Designing a binder for a PqqD family protein

An exposed strand edge poses a chemical problem: its backbone groups already hydrogen-bond with water, so a binder must replace those bonds while also fitting the side chains around them. Our target, a PqqD family protein from Aromatoleum sp., presents such an edge between a sheet face and a group of helices. All structures and binding effects here are model predictions, not experimental findings.

The target sequence is: MRSVTKNHDYAPTVLPDGSWILFNAETASTVVVTPPAGIYWELCDGVRTQSAIFRTMCQLYPEQSSETIRTDIDRMTEQLADLGLLQVGTFLSVMEA

The starting design, a 90-residue minibinder, is: NPPDPVLKKSIKFQLRVRKSKVPKVVKKFGKDYKTVKVVPMFLGSGSSSDSDSSDDSDGSGYYEVIIRLLNVTDDDDEYAYLHFELSRVN

In silico complex, binder last:
């Protein structure tokens, strides 16, 4: 099961149009995210499971289908990880052997 | 006839950073603009990510905006404000 943890070196700033700037002062790296992407990124605390994050996003955006939310979370996880904004790991799952 | 309201609009904002980081930021941005990636969510009609088109517009990827460092102002002995402008490409 994948764990997702936001890169704490980035600090968010919300712009007047609702977009977020994620800025890393150590590297001067800068990424813009839309408001739902920013909220998803903040929910990635390394403790919440992806199922818990998914349920929260569904509650926050009831007008979006759960299929859209699932698809966008999966895509965004890969994109944010590729840009260095998330760290994707694995929860230690003890399989009953 | 007036054009559509799709005018390019810029957004100015400021970030407060430690002064020790300012030289790195100024070096990276200089007087030139940079493109930065936008990570969208809920672009439902853009979820058709199949690469039938060979253009870079597959509808599910990032798009880019321009960021420019306009100036730096002092706050106190430890911090400064970076003044940025965000605008659309072209």
């Amino acid at each position: 099961m994948r764990s997702v943890t936001k890169n704490h070196d980035y600090a968010p700033t919300v712009l007047p149009d609702g977009s977020w700037i994620l800025f890393n002062a150590e590297t001067a790296s800068t990424v813009v995210v839309t408001p739902p992407a920013g909220i998803y990124w903040e929910l990635c605390d390394g403790v919440r499971t992806q199922s818990a994050i998914f349920r929260t996003m569904c509650q926050l955006y009831p007008e979006q289908s759960s299929e859209t939310i699932r698809t966008d979370i999966d895509r965004m996880t890969e994109q944010l990880a590729d840009l260095g904004l998330l760290q994707v790991g694995t929860f230690l799952s003890v399989m009953e052997a | 006839n007036p054009p559509d309201p799709v005018l390019k609009k810029s957004i100015k904002f400021q970030l407060r950073v430690r002064k020790s980081k300012v030289p790195k930021v100024v070096k990276k941005f200089g007087k030139d603009y940079k493109t930065v990636k936008v990570v969208p969510m809920f672009l439902g009609s853009g979820s058709s990510s199949d690469s039938d088109s060979s253009d870079d517009s597959d509808g599910s990827g990032y798009y880019e905006v321009i960021i420019r460092l306009l100036n730096v102002t002092d706050d106190d002995d430890e911090y400064a404000y970076l003044h940025f402008e965000l605008s659309r490409v072209n």

At the outset, the binder's second strand pairs with the target backbone at Val32 and Thr34, and the following loop lays binder Met41 and Phe42 against the target's helices. The binder's first strand covers the target's sheet, and its helix meets the target's turn around Glu26. Each round mutates the working design, the best found so far, and is compared with it.

In round 1, Leu15Met + Val38Leu is expected to leave the complex about as strong as before. On the binder's first strand, Met15 keeps target Phe23 and trades Thr13 for Ile21. On the pairing strand, Leu38 rests on target Val32 as valine did. Both sites seem to tolerate a similar hydrophobic side chain, but the working design stays.

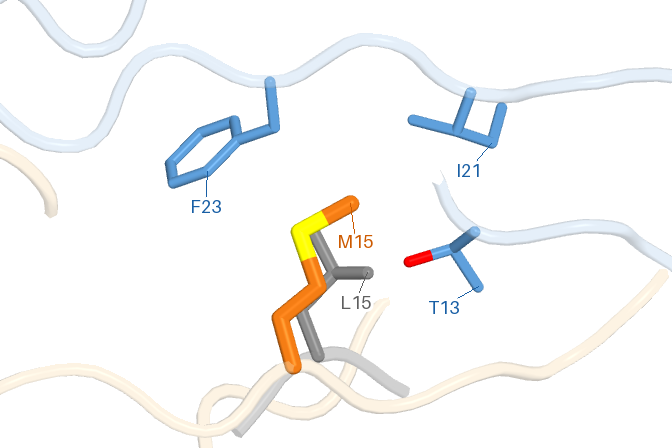
Leu15Met beside target Thr13, Ile21 and Phe23, with the old side chain gray, the new one orange and target residues blue. Dashes in these pictures mark polar contacts in a single prediction; the text follows the consensus of the predictions, so the two can differ.

In round 2, the predicted verdict on Lys21Tyr + Phe29Tyr is beneficial. Both lie in the binder's helix. Tyr21 gives up a salt bridge with target Glu26 and lies against Ala25 and Glu26 instead. Binder Phe29 only grazed the target, whereas Tyr29 contacts target Ala28 and hydrogen-bonds to its backbone and to Thr30. A hydroxyl plausibly suits this polar spot, although the two mutations share the credit. Both enter the working design.

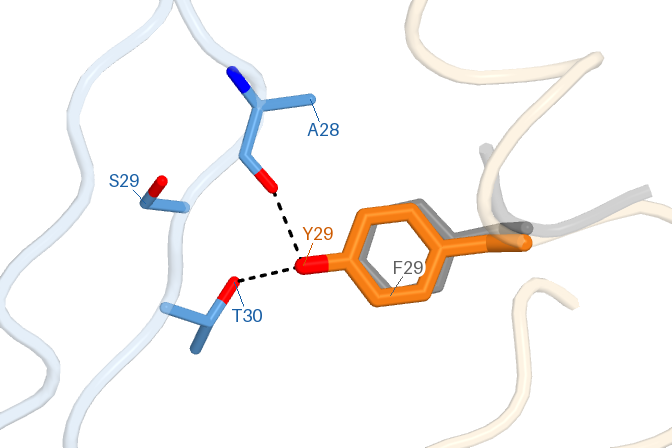
Phe29Tyr with target Ala28, Ser29 and Thr30.

In round 3, Phe42Trp + Tyr62Asn decreases the binder's predicted affinity. In the loop facing the helices, Trp42 keeps target Pro36, Tyr61 and Gln64, but shifts from Thr68 and Ile69 toward Met57 and Asp72. In another loop, binder Tyr62 touched target Gln79 and Leu83 and hydrogen-bonded to Asp82; the shorter asparagine does none of this. A strand-pairing bond to target Val32 also goes. Either mutation could be responsible, and neither is kept.

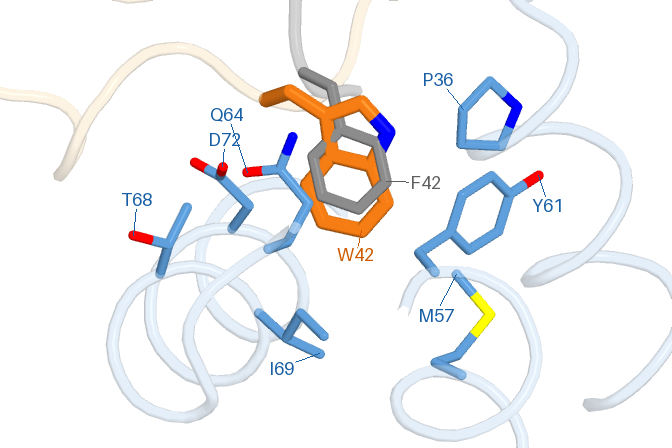
Phe42Trp among target Pro36, Met57, Tyr61, Gln64, Ile69 and Asp72.

In round 4, Phe42Trp + Ile67Val weakens the modelled association relative to the working design. Trp42 keeps the old ring's neighbours but loses its backbone hydrogen bond to target Asp72. On the binder's third strand, the shorter Val67 hardly reaches target Thr30. Tryptophan has now appeared in two weaker variants, which suggests it is too bulky here, though it is never tested alone.

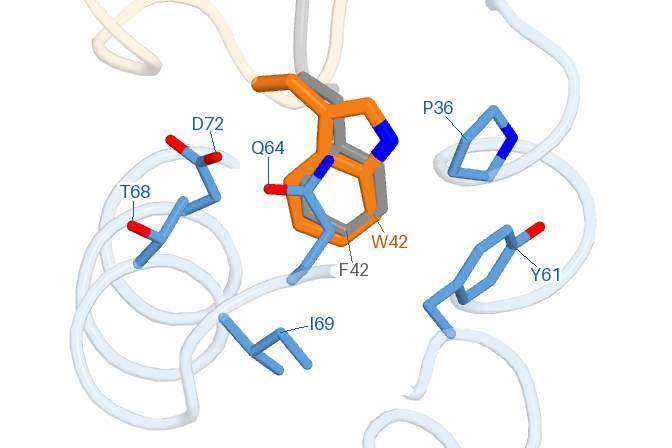
Phe42Trp with target Pro36, Tyr61, Gln64, Thr68, Ile69 and Asp72.

In round 5, Leu43Ala + Ser45Met should leave the complex essentially unchanged, according to the prediction. Binder Ala43 loses leucine's contact with target Thr34, and Met45 brushes target Arg75 where serine had no lasting partner. This stretch of loop appears to contribute little, and the working design stands.

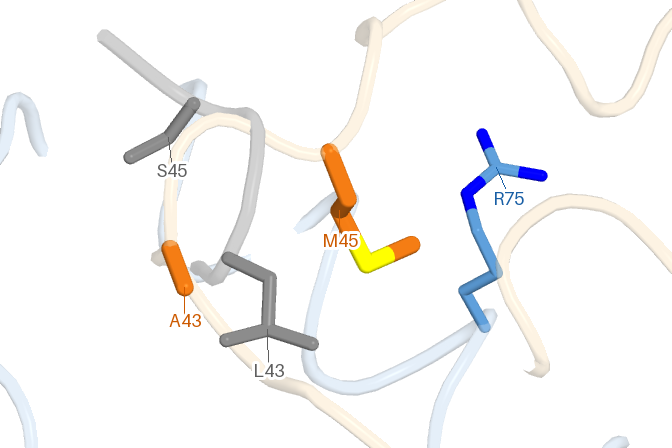
Ser45Met and Leu43Ala near target Arg75, with the old binder laid onto the new pose.

In round 6, the computed verdict on Ile11Arg + Ser45Asn is detrimental. On the binder's first strand, Ile11 covered target Leu15, Pro16 and Asp17. Arginine forms a salt bridge with Asp17 but leaves the other two, while binder loop position 45 stays clear of the target. An exposed ion pair, competing with water, probably cannot repay the lost hydrophobic cover.

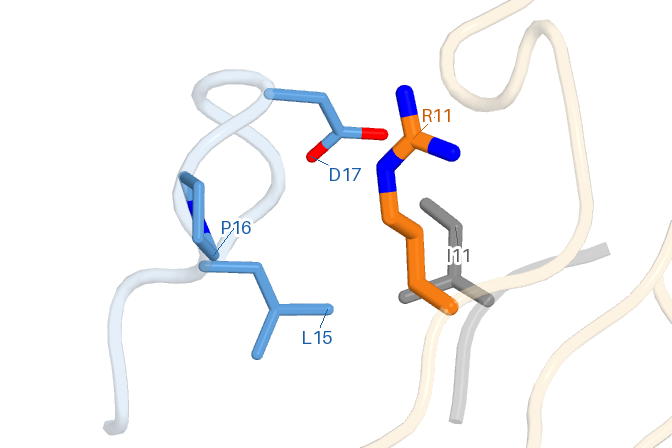
Ile11Arg beside target Leu15, Pro16 and Asp17.

In round 7, Val6Ile + Lys37Arg + Val39Leu + Asp52Ser increases predicted affinity. On the pairing strand, binder Val39 touched target Leu80. Leu39 keeps the backbone bonds and also reaches target Val31, Val33, Met76 and Leu83, filling the hydrophobic groove between strand and helix. Binder Arg37 repeats lysine's contacts, Ile6 in the N-terminal loop settles against target Thr34, and loop position 52 remains unengaged. Leucine is the likeliest contributor, but it is not isolated. All four are carried forward.

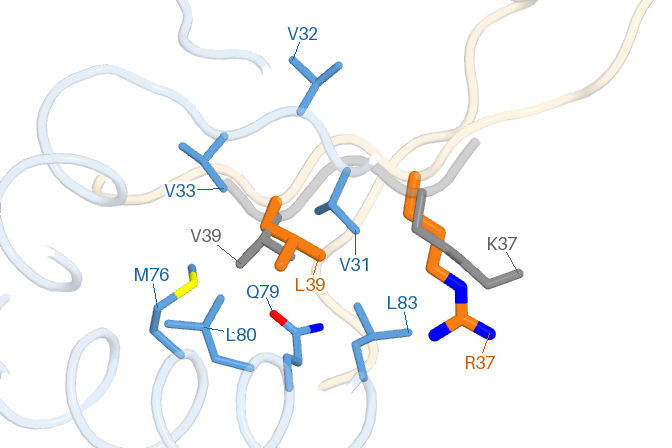
Val39Leu and Lys37Arg with target Val31, Val32, Val33, Met76, Leu80 and Leu83.

In round 8, Phe13Met + Phe42Val greatly weakens the predicted association. The model cannot place the binder reliably, so we can reason only from the old contacts. Binder Phe13 covered target Leu15 and Ile21 on the sheet, and Phe42 sat among target Pro36, Met57, Tyr61 and Ile69. Removing both rings may loosen two separate anchors at once.

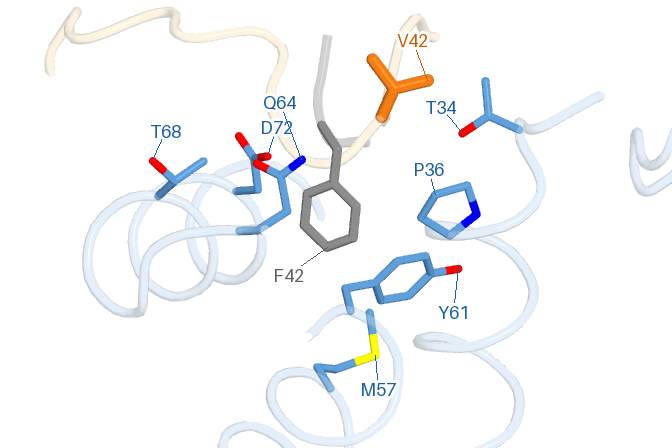
Phe42Val with target Pro36, Met57, Tyr61, Gln64 and Asp72.

In round 9, Ile11Val + Phe13His + Lys28His + Leu43Lys is expected to weaken the complex severely, and again no dependable arrangement emerges. Binder Ile11 and Phe13 covered the target's Leu15 to Ile21 region, Lys28 in the helix bonded to the backbone of target Ala28, and Leu43 only skimmed target Asp72. A smaller, more polar first strand would suit the hydrophobic sheet poorly, but four simultaneous changes leave the cause open.

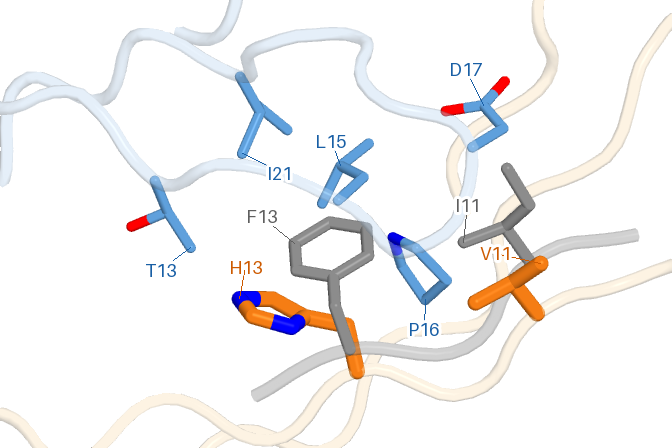
Phe13His and Ile11Val near target Leu15, Pro16, Asp17 and Ile21, with the variant laid onto the earlier design's pose.

In round 10, the predicted verdict on Tyr29Phe + Leu39Ile is unfavourable. Without its hydroxyl, binder residue 29 loses the hydrogen bonds to target Ala28 and Thr30. Binder Ile39 preserves strand pairing but no longer reaches target Val31 or Leu80, perhaps because it branches closer to the backbone. This supports our reading of rounds 2 and 7 without separating the two effects.

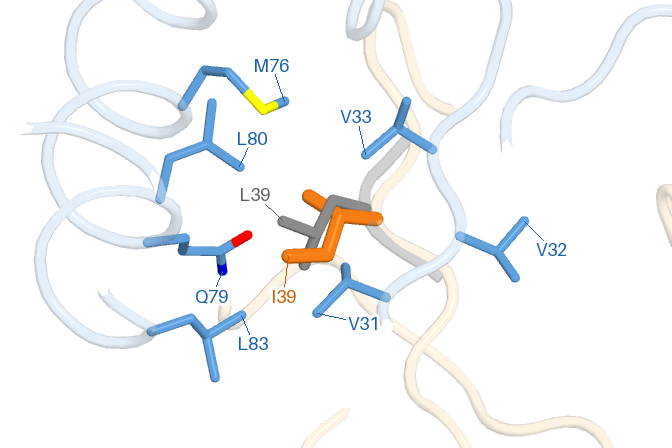
Leu39Ile with target Val31, Val33, Met76, Leu80 and Leu83.

In round 11, Leu15Glu + Gly59Asn sharply decreases predicted affinity, and the binder's position becomes uncertain. Binder Leu15 lay against target Thr13 and Phe23, while loop residue Gly59 had no persistent contact. Methionine was tolerated at position 15, so the likely difficulty is burying a carboxylate against a largely nonpolar surface, although losing glycine could also strain its loop.

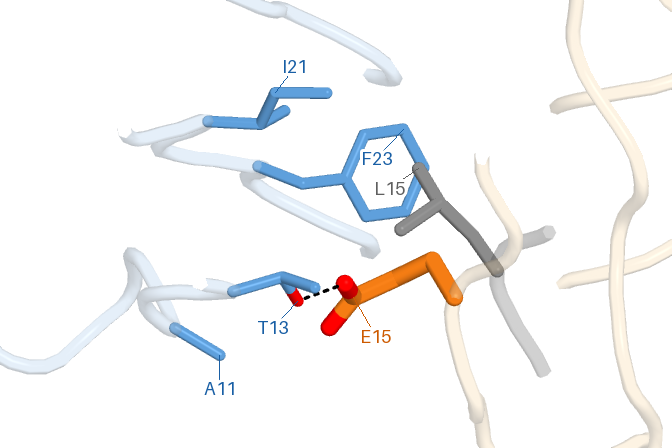
Leu15Glu with target Ala11, Thr13, Ile21 and Phe23.

In round 12, Ser10Pro + Ser45Glu strengthens the modelled association. Neither loop position holds a contact before or after, so direct interactions do not explain this. Elsewhere, binder Leu7 gains a backbone hydrogen bond to target Asp17, Ile11 regains target Leu15, and Met41 reaches target Tyr40, while a few pairing-strand contacts lapse. Proline may stiffen the approach to the first strand. Both mutations join the working design.

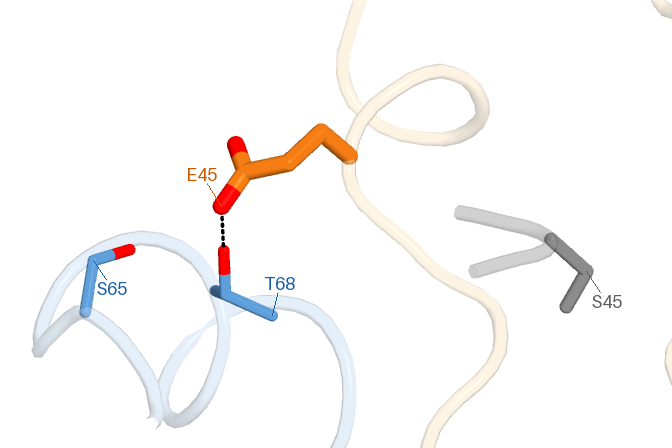
Ser45Glu near target Ser65 and Thr68, with the old binder laid onto the new pose.

In round 13, Pro40Leu + Phe42Lys is expected to weaken the complex greatly. Binder Leu40, just past the pairing strand, meets target Thr34 more fully than proline did. Lys42, however, abandons target Pro36, Tyr61, Gln64 and Asp72, leaving a backbone hydrogen bond to Arg75. Binder Leu43 moves toward the vacated site, which suggests that it favours a hydrophobic occupant over a charged one.

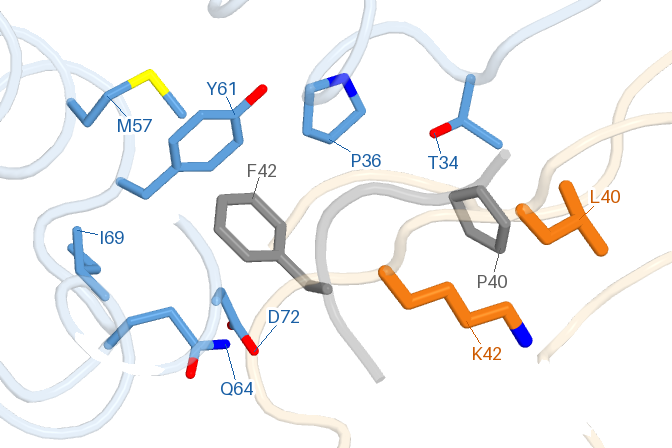
Phe42Lys and Pro40Leu with target Thr34, Pro36, Tyr61, Gln64 and Asp72.

In round 14, the computed verdict on Val25Phe + Asp32Gly is strongly detrimental. In the binder's helix, Phe25 lies against target Ala25 and Ala28, where valine made only glancing contact, and loop position 32 stays unengaged. Backbone hydrogen bonds to target Asp17 and Gln79 disappear. The local contacts do not explain so large a loss; the ring may displace the binder, or glycine may loosen its fold.

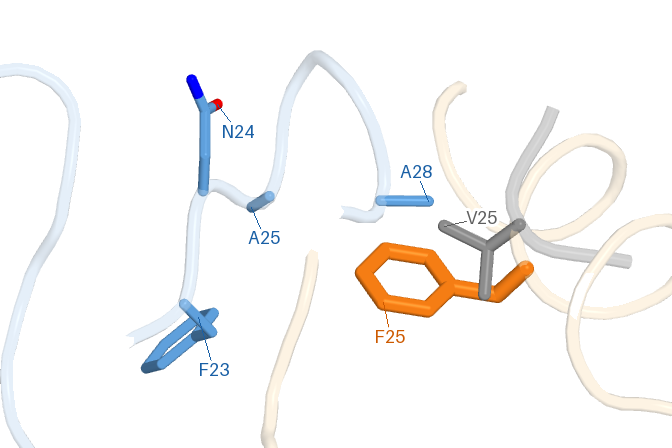
Val25Phe beside target Phe23, Asn24, Ala25 and Ala28.

In round 15, Leu7Ser + Lys24Leu + Phe42Val + Leu43Phe greatly decreases predicted affinity. Binder Ser7 loses the backbone bond to target Asp17, and Leu24 in the helix cannot reproduce lysine's bond to the backbone of target Glu26. Val42 withdraws, while Phe43 takes its place among target Pro36, Met57, Tyr61 and Ile69. A pairing bond to target Val32 is lost too, so moving the ring may pull the strand out of alignment.

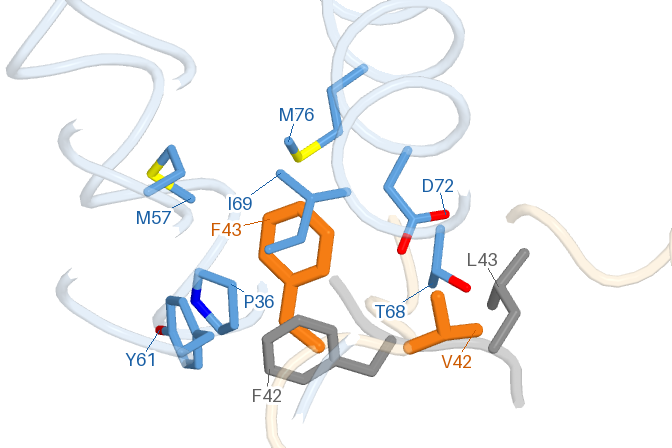
Leu43Phe and Phe42Val among target Pro36, Met57, Tyr61, Ile69 and Asp72, with the old binder laid onto the new pose.

In round 16, Ile6Thr + Phe13Tyr + Lys28Glu + Tyr29Glu leaves the modelled association far weaker. Binder Thr6 lets go of target Asp17 and Ser19, by now isoleucine's partners, while Tyr13 keeps target Leu15 and Ile21. The helix changes more: Glu28 and Glu29 lose the hydrogen bonds to target Ala28 and Thr30, and Lys24 loses its bond to target Glu26. Added negative charge near that glutamate may compound the loss.

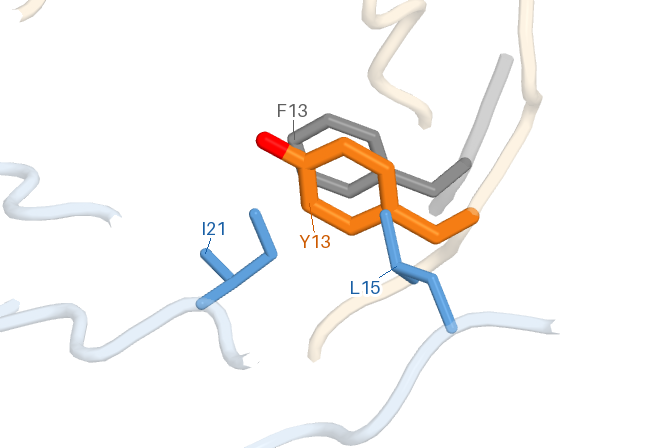
Phe13Tyr against target Leu15 and Ile21.

In round 17, Pro40Tyr + Tyr62Ser is expected to leave the complex much as it was. Binder Tyr40 rests against target Thr34, but neighbouring Met41 loses target Tyr40 and Met57. Binder Tyr62 has drifted since round 3 and only skims target Gln79, as serine also does, so there is apparently little to lose there. Neither mutation is adopted.

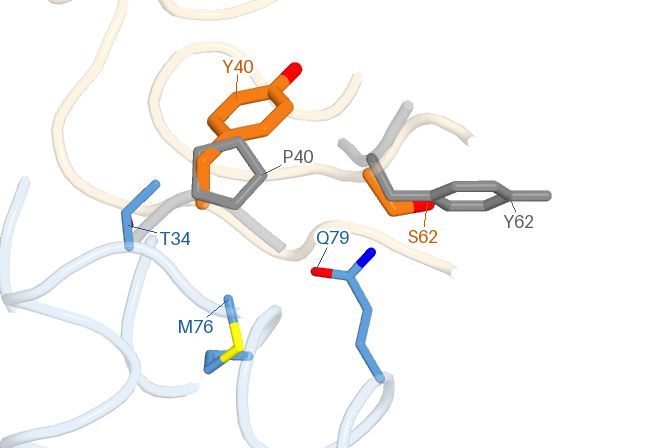
Pro40Tyr and Tyr62Ser with target Thr34, Met76 and Gln79.

In round 18, the predicted verdict on Lys27Glu + Pro40Tyr is inconsequential. Binder helix position 27 has no lasting contact with either charge, and binder Tyr40 again meets target Thr34. Because position 40 accepts so large a residue, the loss in round 13 more probably came from Phe42Lys.

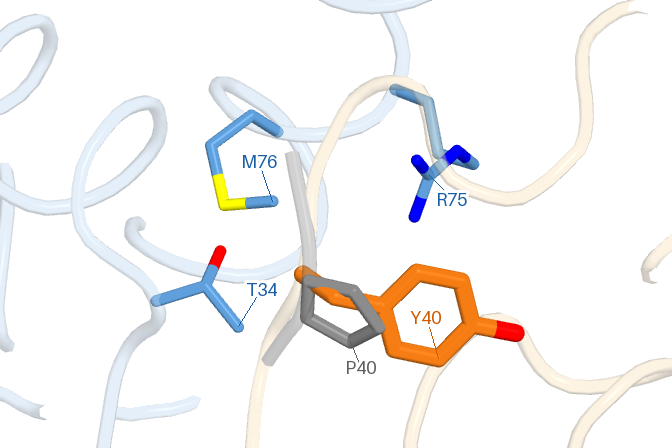
Pro40Tyr with target Thr34, Arg75 and Met76.

In round 19, Lys27Glu + Tyr62Ser does not appreciably alter predicted affinity. Binder Glu27 remains unengaged, and Ser62 stays at the fringe of target Gln79. Both positions appear permissive in this design, which is retained unchanged.

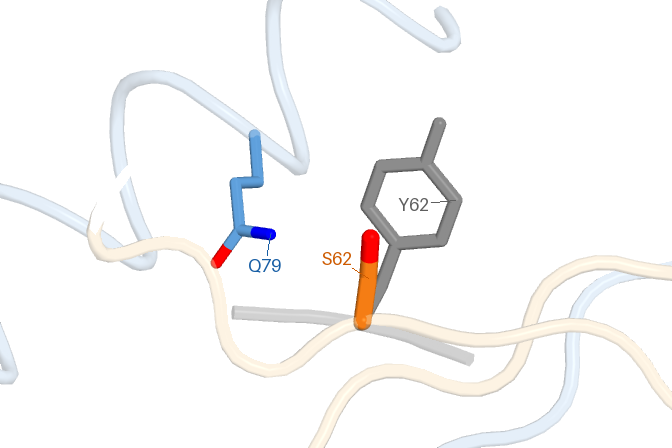
Tyr62Ser beside target Gln79.

The best design is therefore the one from round 12, carrying Val6Ile + Ser10Pro + Lys21Tyr + Phe29Tyr + Lys37Arg + Val39Leu + Ser45Glu + Asp52Ser. It is predicted to bind far better than the starting design, and its interface is modelled with confidence.

Its sequence is: NPPDPILKKPIKFQLRVRKSYVPKVVKKYGKDYKTVRVLPMFLGEGSSSDSSSSDDSDGSGYYEVIIRLLNVTDDDDEYAYLHFELSRVN

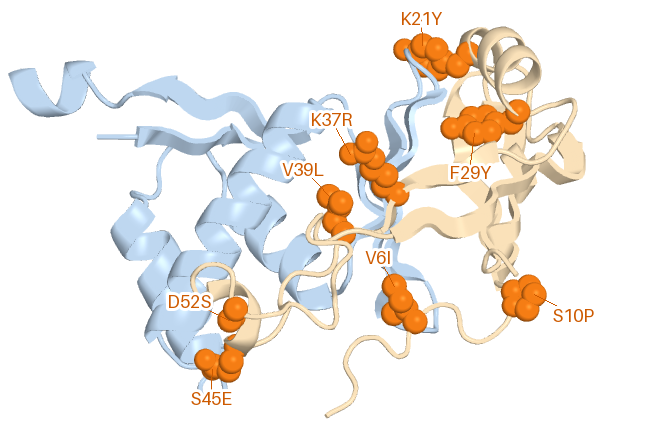
The final complex, with the target pale blue, the binder pale orange and side chains that differ from the start shown as orange spheres.

The predictions favour a binder that pairs its backbone with target Val32 and Thr34 through positions 37 and 39, with leucine at 39 filling the groove beside target Val33, Met76 and Leu83. Against the helices, they favour phenylalanine at binder position 42, next to Met41, whose contacts are extensive but which was never varied. Over the sheet, they favour hydrophobic residues at binder positions 11, 13 and 15. At the target's turn, they favour a helix offering hydrogen-bond donors from Lys24, Lys28 and Tyr29, with Tyr21 alongside.

Since mutations always came in groups, the cautions are inferences: avoid charged or polar replacements on the binder's first strand, glutamates at 28 and 29, and replacing or moving the ring at 42. Bulk at 25 and glycine at 32 are also suspect. Binder positions 27, 40 and, in the final design, 62 are predicted to leave more freedom.